User: Which surface of the target, an ABM domain-containing protein, does this nanobody cover, and what does it bring to it? These are the starting sequences, each numbered sequentially along the chain shown rather than by an antibody scheme.
Target: MAWVETIVCSSKKGTDARLRRMLKARQEFKRRQDGCIGAWIGRGPGDSDMLLVQSAFESAEDWKSISKEIQSTLDVEDGGIEGLLLGPPLVGIFEIPNDQLQSMKFADQP
Starting nanobody: DVQLQESGGGLVQAGGSLRLSCAASGSTDDILSMGWWRQAPGKEREFVARIWDGTGIKLADSVKGRFTISIDSAENTLALQMNRLKPEDTAVYYCFAKRGWQYWGQGTQVTVSS

Predicted structure:
Amino acid sequence: MAWVETIVCSSKKGTDARLRRMLKARQEFKRRQDGCIGAWIGRGPGDSDMLLVQSAFESAEDWKSISKEIQSTLDVEDGGIEGLLLGPPLVGIFEIPNDQLQSMKFADQP
Amino acid sequence: DVQLQESGGGLVQAGGSLRLSCAASGSTDDILSMGWWRQAPGKEREFVARIWDGTGIKLADSVKGRFTISIDSAENTLALQMNRLKPEDTAVYYCFAKRGWQYWGQGTQVTVSS
Repeated sequence: MAWVETIVCSSKKGTDARLRRMLKARQEFKRRQDGCIGAWIGRGPGDSDMLLVQSAFESAEDWKSISKEIQSTLDVEDGGIEGLLLGPPLVGIFEIPNDQLQSMKFADQP
Repeated sequence: DVQLQESGGGLVQAGGSLRLSCAASGSTDDILSMGWWRQAPGKEREFVARIWDGTGIKLADSVKGRFTISIDSAENTLALQMNRLKPEDTAVYYCFAKRGWQYWGQGTQVTVSS
């Protein structure tokens, strides 16, 4: 089972570019960590300002430790994303069978 | 599950102070962070403050220098000290805790009169 964190959020007017840069930095940080299977960002179609932020981890402990490290490093450096959001994000963590997660890959990656 | 109960809201004159409390109970061992959002009439909820571990505190720009966030680890109680209150601070204040999911209290009303 993989552990997938899902965040759905929208930016305040005028903060979209900064929010996306900060989220990209977090996803890049996650991808470098042992125990991170992957981390990606989706946008709502068309002119939607909705963002889908998903990260997959090998265990709940990996998710917790990496989340704590982001809070103590990136959030300290840039102030965290909450102030840029139109409202509170929707946040959840889910268990997904590894074979279902692997079936989402379309290209060979290192 | 985490259950959150806010207290300390009320009516205060501009320039005054209030202290909000949020008691957490249930499965509290794995809470990553706690904090406050607020919702003024007719507006979306907005971020106020978040605290995690000893040095991890973030405040919204609109409340920096006026609000202080702290946690009493012995009682699992989050506090928001609000000083130099302004009419624009009038809102329902919601406590949150992040533990995989984000949990919310029912809110406490703060009204700042001019």

Expert: The modelled site runs along a target helix carrying W63, K64, K68, Q71 and D75, past E82, onto a loop from L86 to P89 and a strand from V91 to F94. It is mixed: basic at K64 and K68, acidic at D75 and E82, greasy around W63 and the strand. On the binder, CDR1 and CDR2 face the helix, CDR3 faces the strand, and framework residues W37, R45 and W104 pack on P88. Structures and verdicts alike come from computation; nothing here was measured.

User: Take W52L in CDR2 with G100Y in CDR3. W52 sits over the helix and G100 lies near W63 and the strand. How does the pair fare?

Expert: W52L with G100Y scores about level with the baseline, which stays as it was. W52 packs on Q71 and D75 and its side chain hydrogen-bonds to the backbone of Q71; L52 keeps only packing on Q71. Y100 gains packing on W3, W63 and I93, plus a backbone-to-backbone hydrogen bond with I93. Possibly the aromatic gain offsets the loss of W52, but the pair can't separate them.

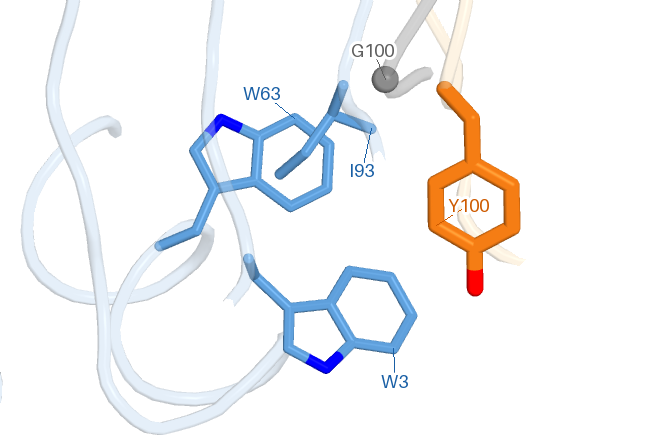
Close-up of G100Y, with the old side chain in gray, the new one in orange and target residues W3, W63 and I93 in blue. Each close-up shows one of several predicted models, with close polar atoms joined by dashes; some don't hold up in repeat predictions, and the text doesn't count them.

User: What about G56A, a small swap in CDR2?

Expert: G56A makes no real difference by the score, so the baseline is kept. Neither G56 nor A56 has a steady contact with the target. W101, over in CDR3, loses its packing on V91 in this model, yet the verdict hardly moves. An added methyl group that touches nothing on the target probably has little to offer.

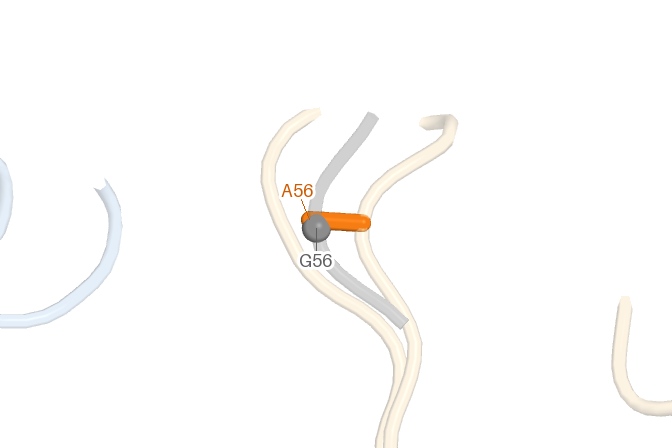
Close-up of G56A, where no target residue is close enough to be drawn.

User: Now two charged residues: D30Y in CDR1 and R50Q in CDR2. D30 faces K64, and R50 faces D75 and E82.

Expert: D30Y with R50Q is far inferior by the score, and the baseline stands. D30 forms a salt bridge with K64; R50 forms salt bridges with D75 and E82 and hydrogen-bonds to Q71. The variant gives no trustworthy placement, so its new contacts can't be read. Both swaps remove a charge that faces its opposite, which likely hurts, though the shares can't be split.

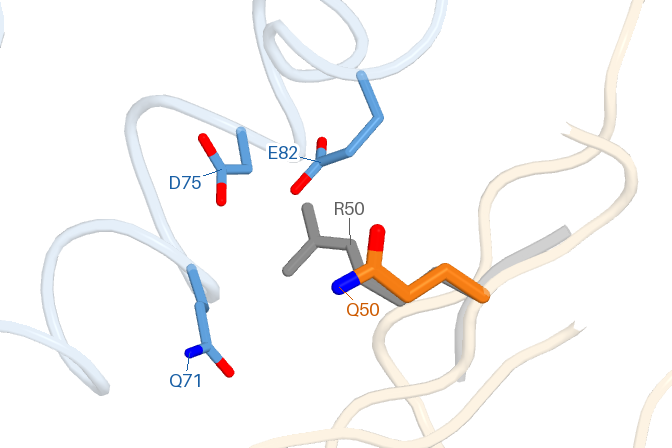
Close-up of R50Q, with target residues Q71, D75 and E82.

User: And W101Y in CDR3, at the strand?

Expert: W101Y comes out roughly even with the baseline and isn't carried forward. W101 packs on V91, G92 and F94, while Y101 only grazes V91. Meanwhile, the side chain of K58 picks up a hydrogen bond to the backbone of G79, which may compensate in part. On these predictions, the broad packing of W101 is less decisive than it looks.

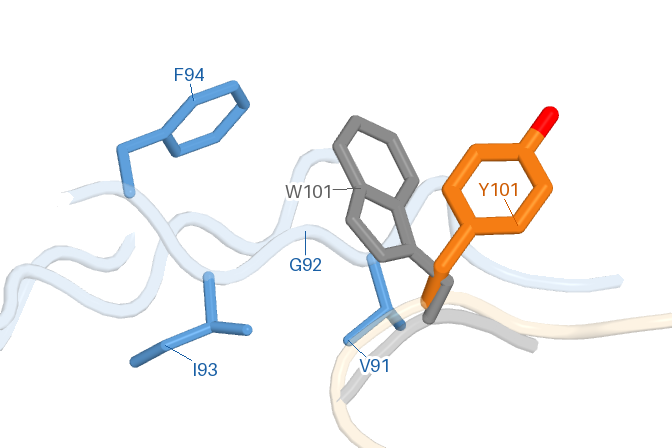
Close-up of W101Y, with target residues V91, G92, I93 and F94.

User: G100Y returns, this time with Q102N, also in CDR3. Q102 lies near P89 and V91.

Expert: G100Y with Q102N is predicted to boost binding, and it becomes the new baseline. G100 and Q102 make only glancing contact. Y100 packs on W63 and I93 and shares a backbone-to-backbone hydrogen bond with I93; N102 packs on V91, and its side chain hydrogen-bonds to the backbone of P89. These gains come despite losing the K98 salt bridge with E5 and W101's packing on V91. An aromatic ring plausibly suits greasy W63 and I93, but the credit belongs to the pair.

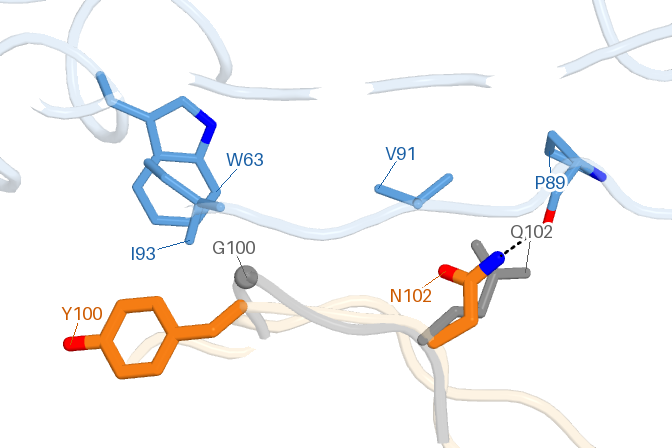
Close-up of G100Y and Q102N, with target residues W63, P89, V91 and I93.

User: From that baseline, L32I in CDR1 goes with Y100G, which puts glycine back in CDR3. L32 sits against W63 and K68.

Expert: L32I with Y100G is predicted to diminish binding by a wide margin, so the baseline remains. L32 packs on W63 and K68 and its backbone hydrogen-bonds to Q71, while Y100 packs on W63 and I93. The model finds no dependable placement for the variant. Glycine has no side chain to replace the ring, a likely part of the problem, but I32 may share the blame.

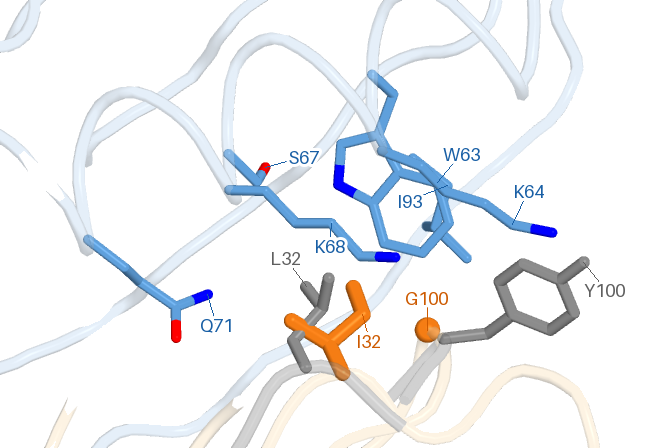
Close-up of L32I and Y100G, with target residues W63, K64, S67, K68, Q71 and I93.

User: Suppose Y100 stays, and L32I is paired with N102D instead?

Expert: L32I with N102D is inferior by the score, and the baseline holds. I32 keeps its backbone hydrogen bond to Q71 and packs on K64 and K68, but loses W63. D102 still packs on V91 without the side-chain hydrogen bond to the backbone of P89. S33 gains a hydrogen bond to Q71 and K98 regains its salt bridge with E5, neither of which rescues the design. The lost packing on W63 may matter, though D102 is a second suspect.

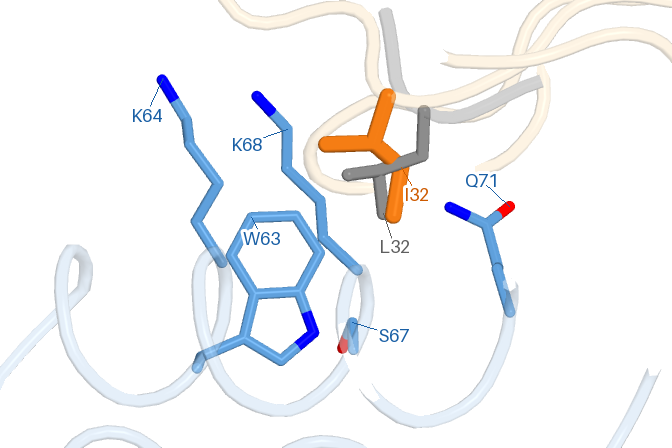
Close-up of L32I, with target residues W63, K64, S67, K68 and Q71.

User: D30Y again, now with R99Y in CDR3, where R99 sits at the edge of W63?

Expert: D30Y with R99Y is predicted to diminish binding, and it is dropped. D30 both packs on K64 and forms a salt bridge with it; Y30 keeps the packing only. At position 99, arginine and tyrosine alike just brush W63. Losing the negative charge opposite K64 is the likelier reason, though the pair leaves this unproven.

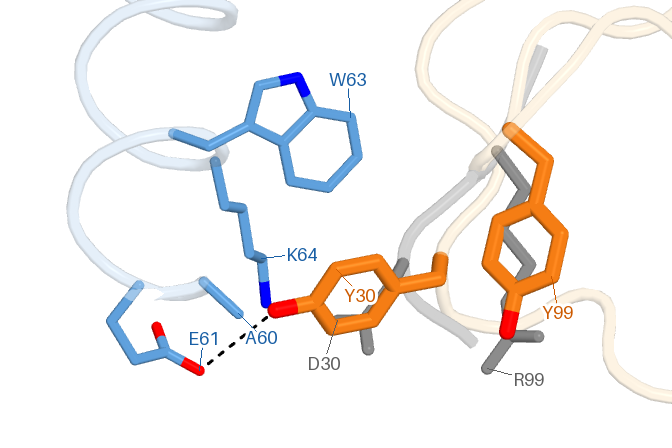
Close-up of D30Y and R99Y, with target residues A60, E61, W63 and K64.

User: Next, L32K with N102A: a charge in CDR1 and a shorter side chain in CDR3.

Expert: L32K with N102A falls far below the baseline, which is retained. L32 packs on W63 and K68, and N102 packs on V91 and hydrogen-bonds to the backbone of P89. No reliable placement emerges for the variant. K32 would put a positive charge near K68, which probably repels it, but A102 can't be cleared.

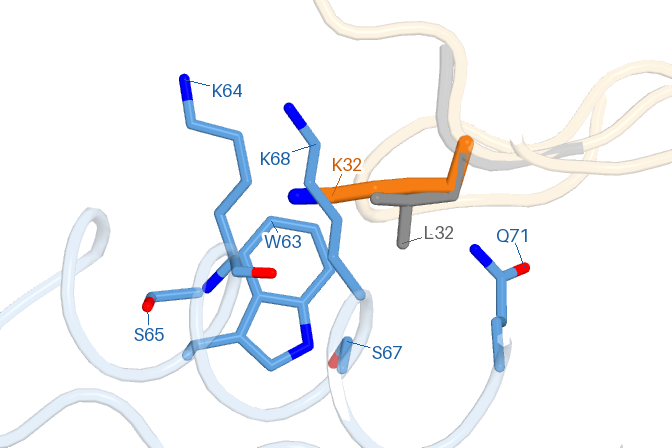
Close-up of L32K, laid onto the earlier design's pose, with target residues W63, K64, S65, S67, K68 and Q71.

User: How about S33N in CDR1 with R99G in CDR3? S33 is close to Q71.

Expert: S33N with R99G is superior by the score and becomes the new baseline. S33 merely grazes Q71, whereas N33 hydrogen-bonds to it. G99 touches W63 as lightly as R99 did. Nearby, the backbone of D29 gains a hydrogen bond to K64 and L32 packs on S67, while R50 gives up its hydrogen bond to Q71 and D30 its packing on K64. A polar amide suits polar Q71, a reasonable guess at the cause, but R99G may contribute.

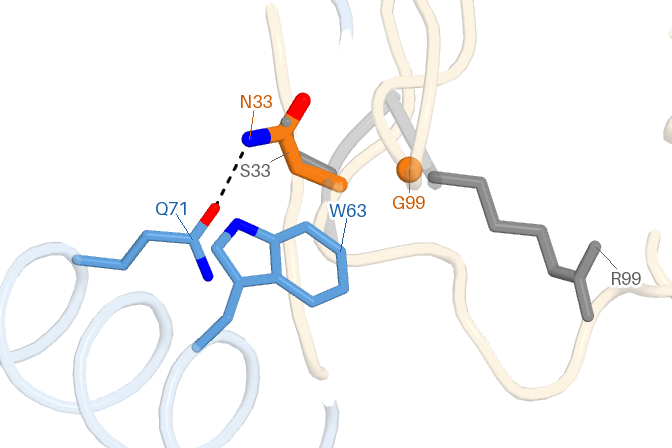
Close-up of S33N and R99G, with target residues W63 and Q71.

User: And L32F with R50N, one swap in each of the first two loops?

Expert: L32F with R50N is inferior by the score, leaving the baseline in place. L32 packs on W63, K64, S67 and K68 with a backbone hydrogen bond to Q71; F32 keeps only W63. R50's salt bridges with D75 and E82 vanish, and N50 just skims E82. K58 forms salt bridges with both acids instead, but D30 loses its own with K64. The uncharged N50 probably costs something, as may the bulkier F32.

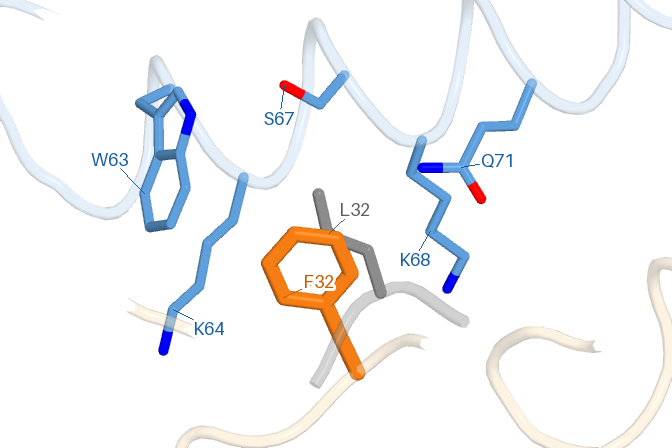
Close-up of L32F, with target residues W63, K64, S67, K68 and Q71.

User: In CDR3, consider G99M with Y100Q.

Expert: G99M with Y100Q lands about level with the baseline, which doesn't change. Q100 keeps the backbone-to-backbone hydrogen bond with I93 and packs on I93, but loses W3 and W63. M99 touches W63 no more firmly than G99. Perhaps the retained I93 contacts soften the loss of the ring.

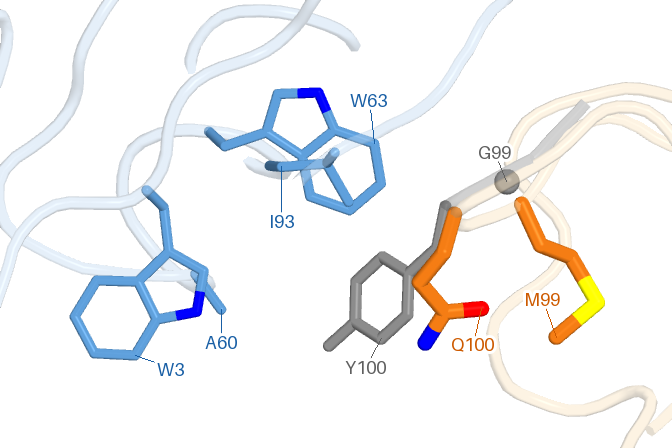
Close-up of Y100Q and G99M, with target residues W3, A60, W63 and I93.

User: Then L32Y, on its own?

Expert: L32Y is predicted to diminish binding severely, and the baseline is untouched. L32 packs on W63, K64, S67 and K68, with its backbone hydrogen-bonded to Q71. With Y32 the model offers no placement worth trusting. Since nothing else changes, the penalty belongs to this swap; tyrosine's greater size is a plausible reason.

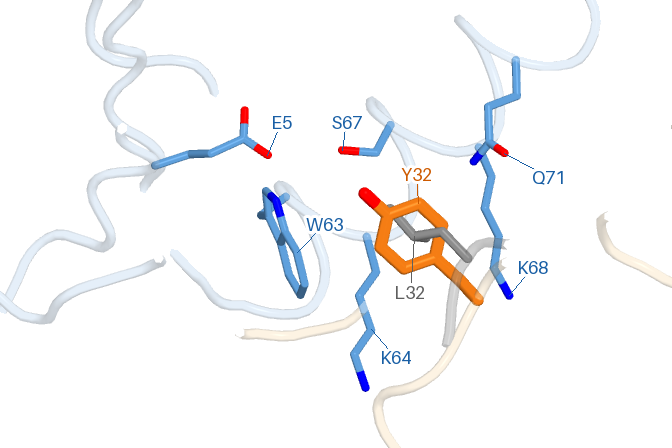
Close-up of L32Y, with target residues E5, W63, K64, S67, K68 and Q71.

User: T55N, in CDR2?

Expert: T55N leaves the score essentially unchanged, and T55 stays in the baseline. Neither side chain has a steady contact with the target, so exchanging one polar residue for another here probably changes little at the interface.

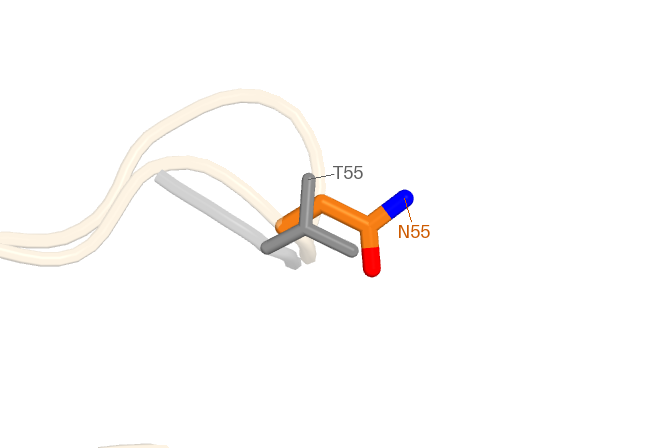
Close-up of T55N, where no target residue is close enough to be drawn.

User: And G99S, beside W63?

Expert: G99S is a near tie by the score, and G99 is kept. Serine brushes W63 just as glycine does. The backbone hydrogen bond from D29 to K64 disappears in this model, with no clear effect on the verdict. A small side chain with so light a contact likely has little leverage.

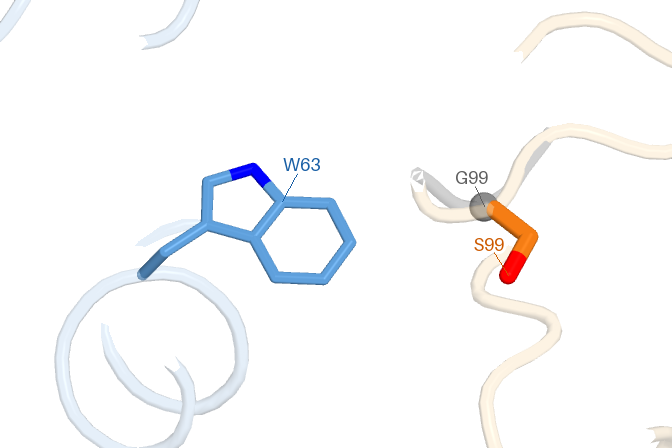
Close-up of G99S, with target residue W63.

User: What of D29I in CDR1 with Y100W in CDR3?

Expert: D29I with Y100W neither gains nor loses clearly, so the baseline carries on. I29 still hydrogen-bonds to K64, as expected of a contact made by the backbone. W100 packs on W3, W63 and I93 and keeps the backbone-to-backbone hydrogen bond with I93, just like Y100. One aromatic side chain seems able to stand in for the other.

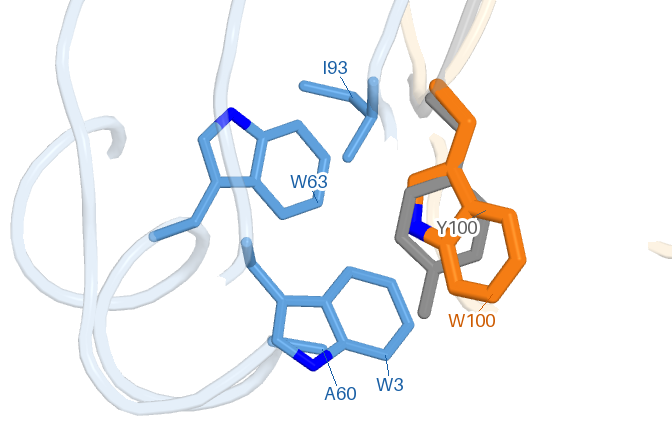
Close-up of Y100W, with target residues W3, A60, W63 and I93.

User: I31L in CDR1 with K98Q in CDR3, where K98 lies near E5?

Expert: I31L with K98Q is predicted to boost binding and becomes the new baseline. The contacts don't explain why. I31 has no steady contact and L31 only skims K68; K98 lightly touches E5, and Q98 lightly touches V91. Neither swap can be credited alone.

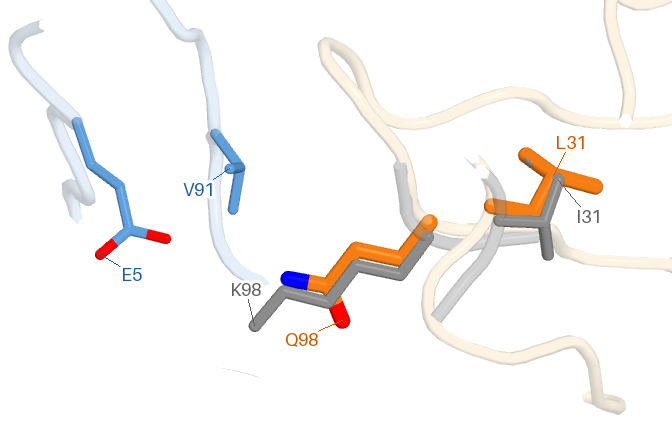
Close-up of K98Q and I31L, with target residues E5 and V91.

User: Finally for CDR2, K58V. K58 sits against G79.

Expert: K58V is superior by the score and replaces the baseline. K58 packs on G79 and its side chain hydrogen-bonds to that residue's backbone; V58 keeps the packing alone. N102 also loses its hydrogen bond to the backbone of P89, so the contact list doesn't explain the gain. One possibility is that uncharged valine packs here without the cost of drawing a charge out of water.

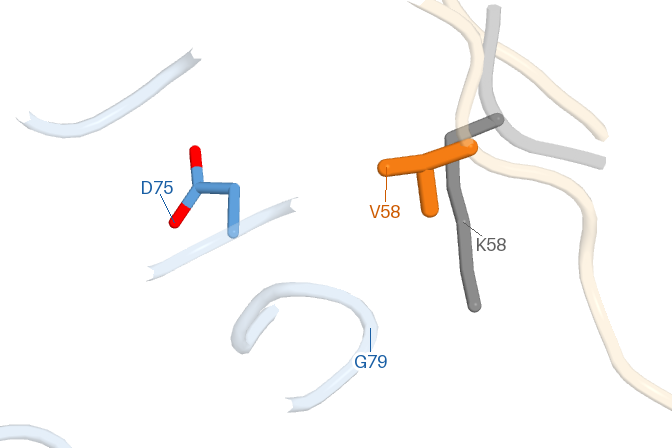
Close-up of K58V, with target residues D75 and G79.

User: Where does that leave the overall best?

Expert: The K58V design is the overall best, and it is predicted to be far superior to the start. It combines I31L, S33N, K58V, K98Q, R99G, G100Y and Q102N.
Final nanobody: DVQLQESGGGLVQAGGSLRLSCAASGSTDDLLNMGWWRQAPGKEREFVARIWDGTGIVLADSVKGRFTISIDSAENTLALQMNRLKPEDTAVYYCFAQGYWNYWGQGTQVTVSS

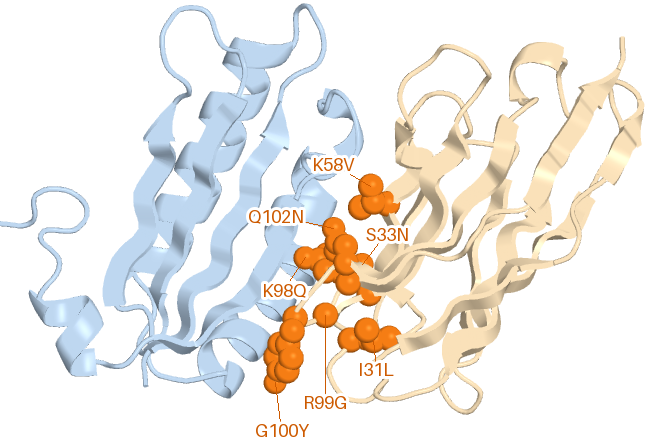
The whole final complex, with the target in pale blue, the binder in pale orange and the side chains that differ from the start as orange spheres.

User: So what does this target want from a binder?

Expert: The predictions favor leucine at 32, against W63 and the helix. Tyrosine there fails on its own, and isoleucine, lysine and phenylalanine appear only in pairs that score worse. They also favor an acid at 30 facing K64 and a base at 50 facing D75 and E82: every design that removes either charge does worse, though always alongside another swap.

At 100, an aromatic side chain suits W3, W63 and I93. Tryptophan and even glutamine hold level in pairs, while a return to glycine appears in a pair that fares far worse. Asparagine at 33 can reach Q71, though its gain came together with R99G. At 58, valine beats lysine on its own, so an extra charge beside G79 is best avoided.

Some lessons are looser. Asparagine at 102 arrived in a winning pair, but its hydrogen bond to P89 is absent from the best design, and aspartate and alanine were tried only beside changes at 32. Tyrosine at 101 matches tryptophan, at least in the starting design. Positions 55 and 56 look tolerant, as does 99 for small residues, so they offer little leverage. The framework patch of W37, E44, R45, F47 and W104, which covers E82 and the loop from L86 to P89, was never varied; keeping it is the cautious choice.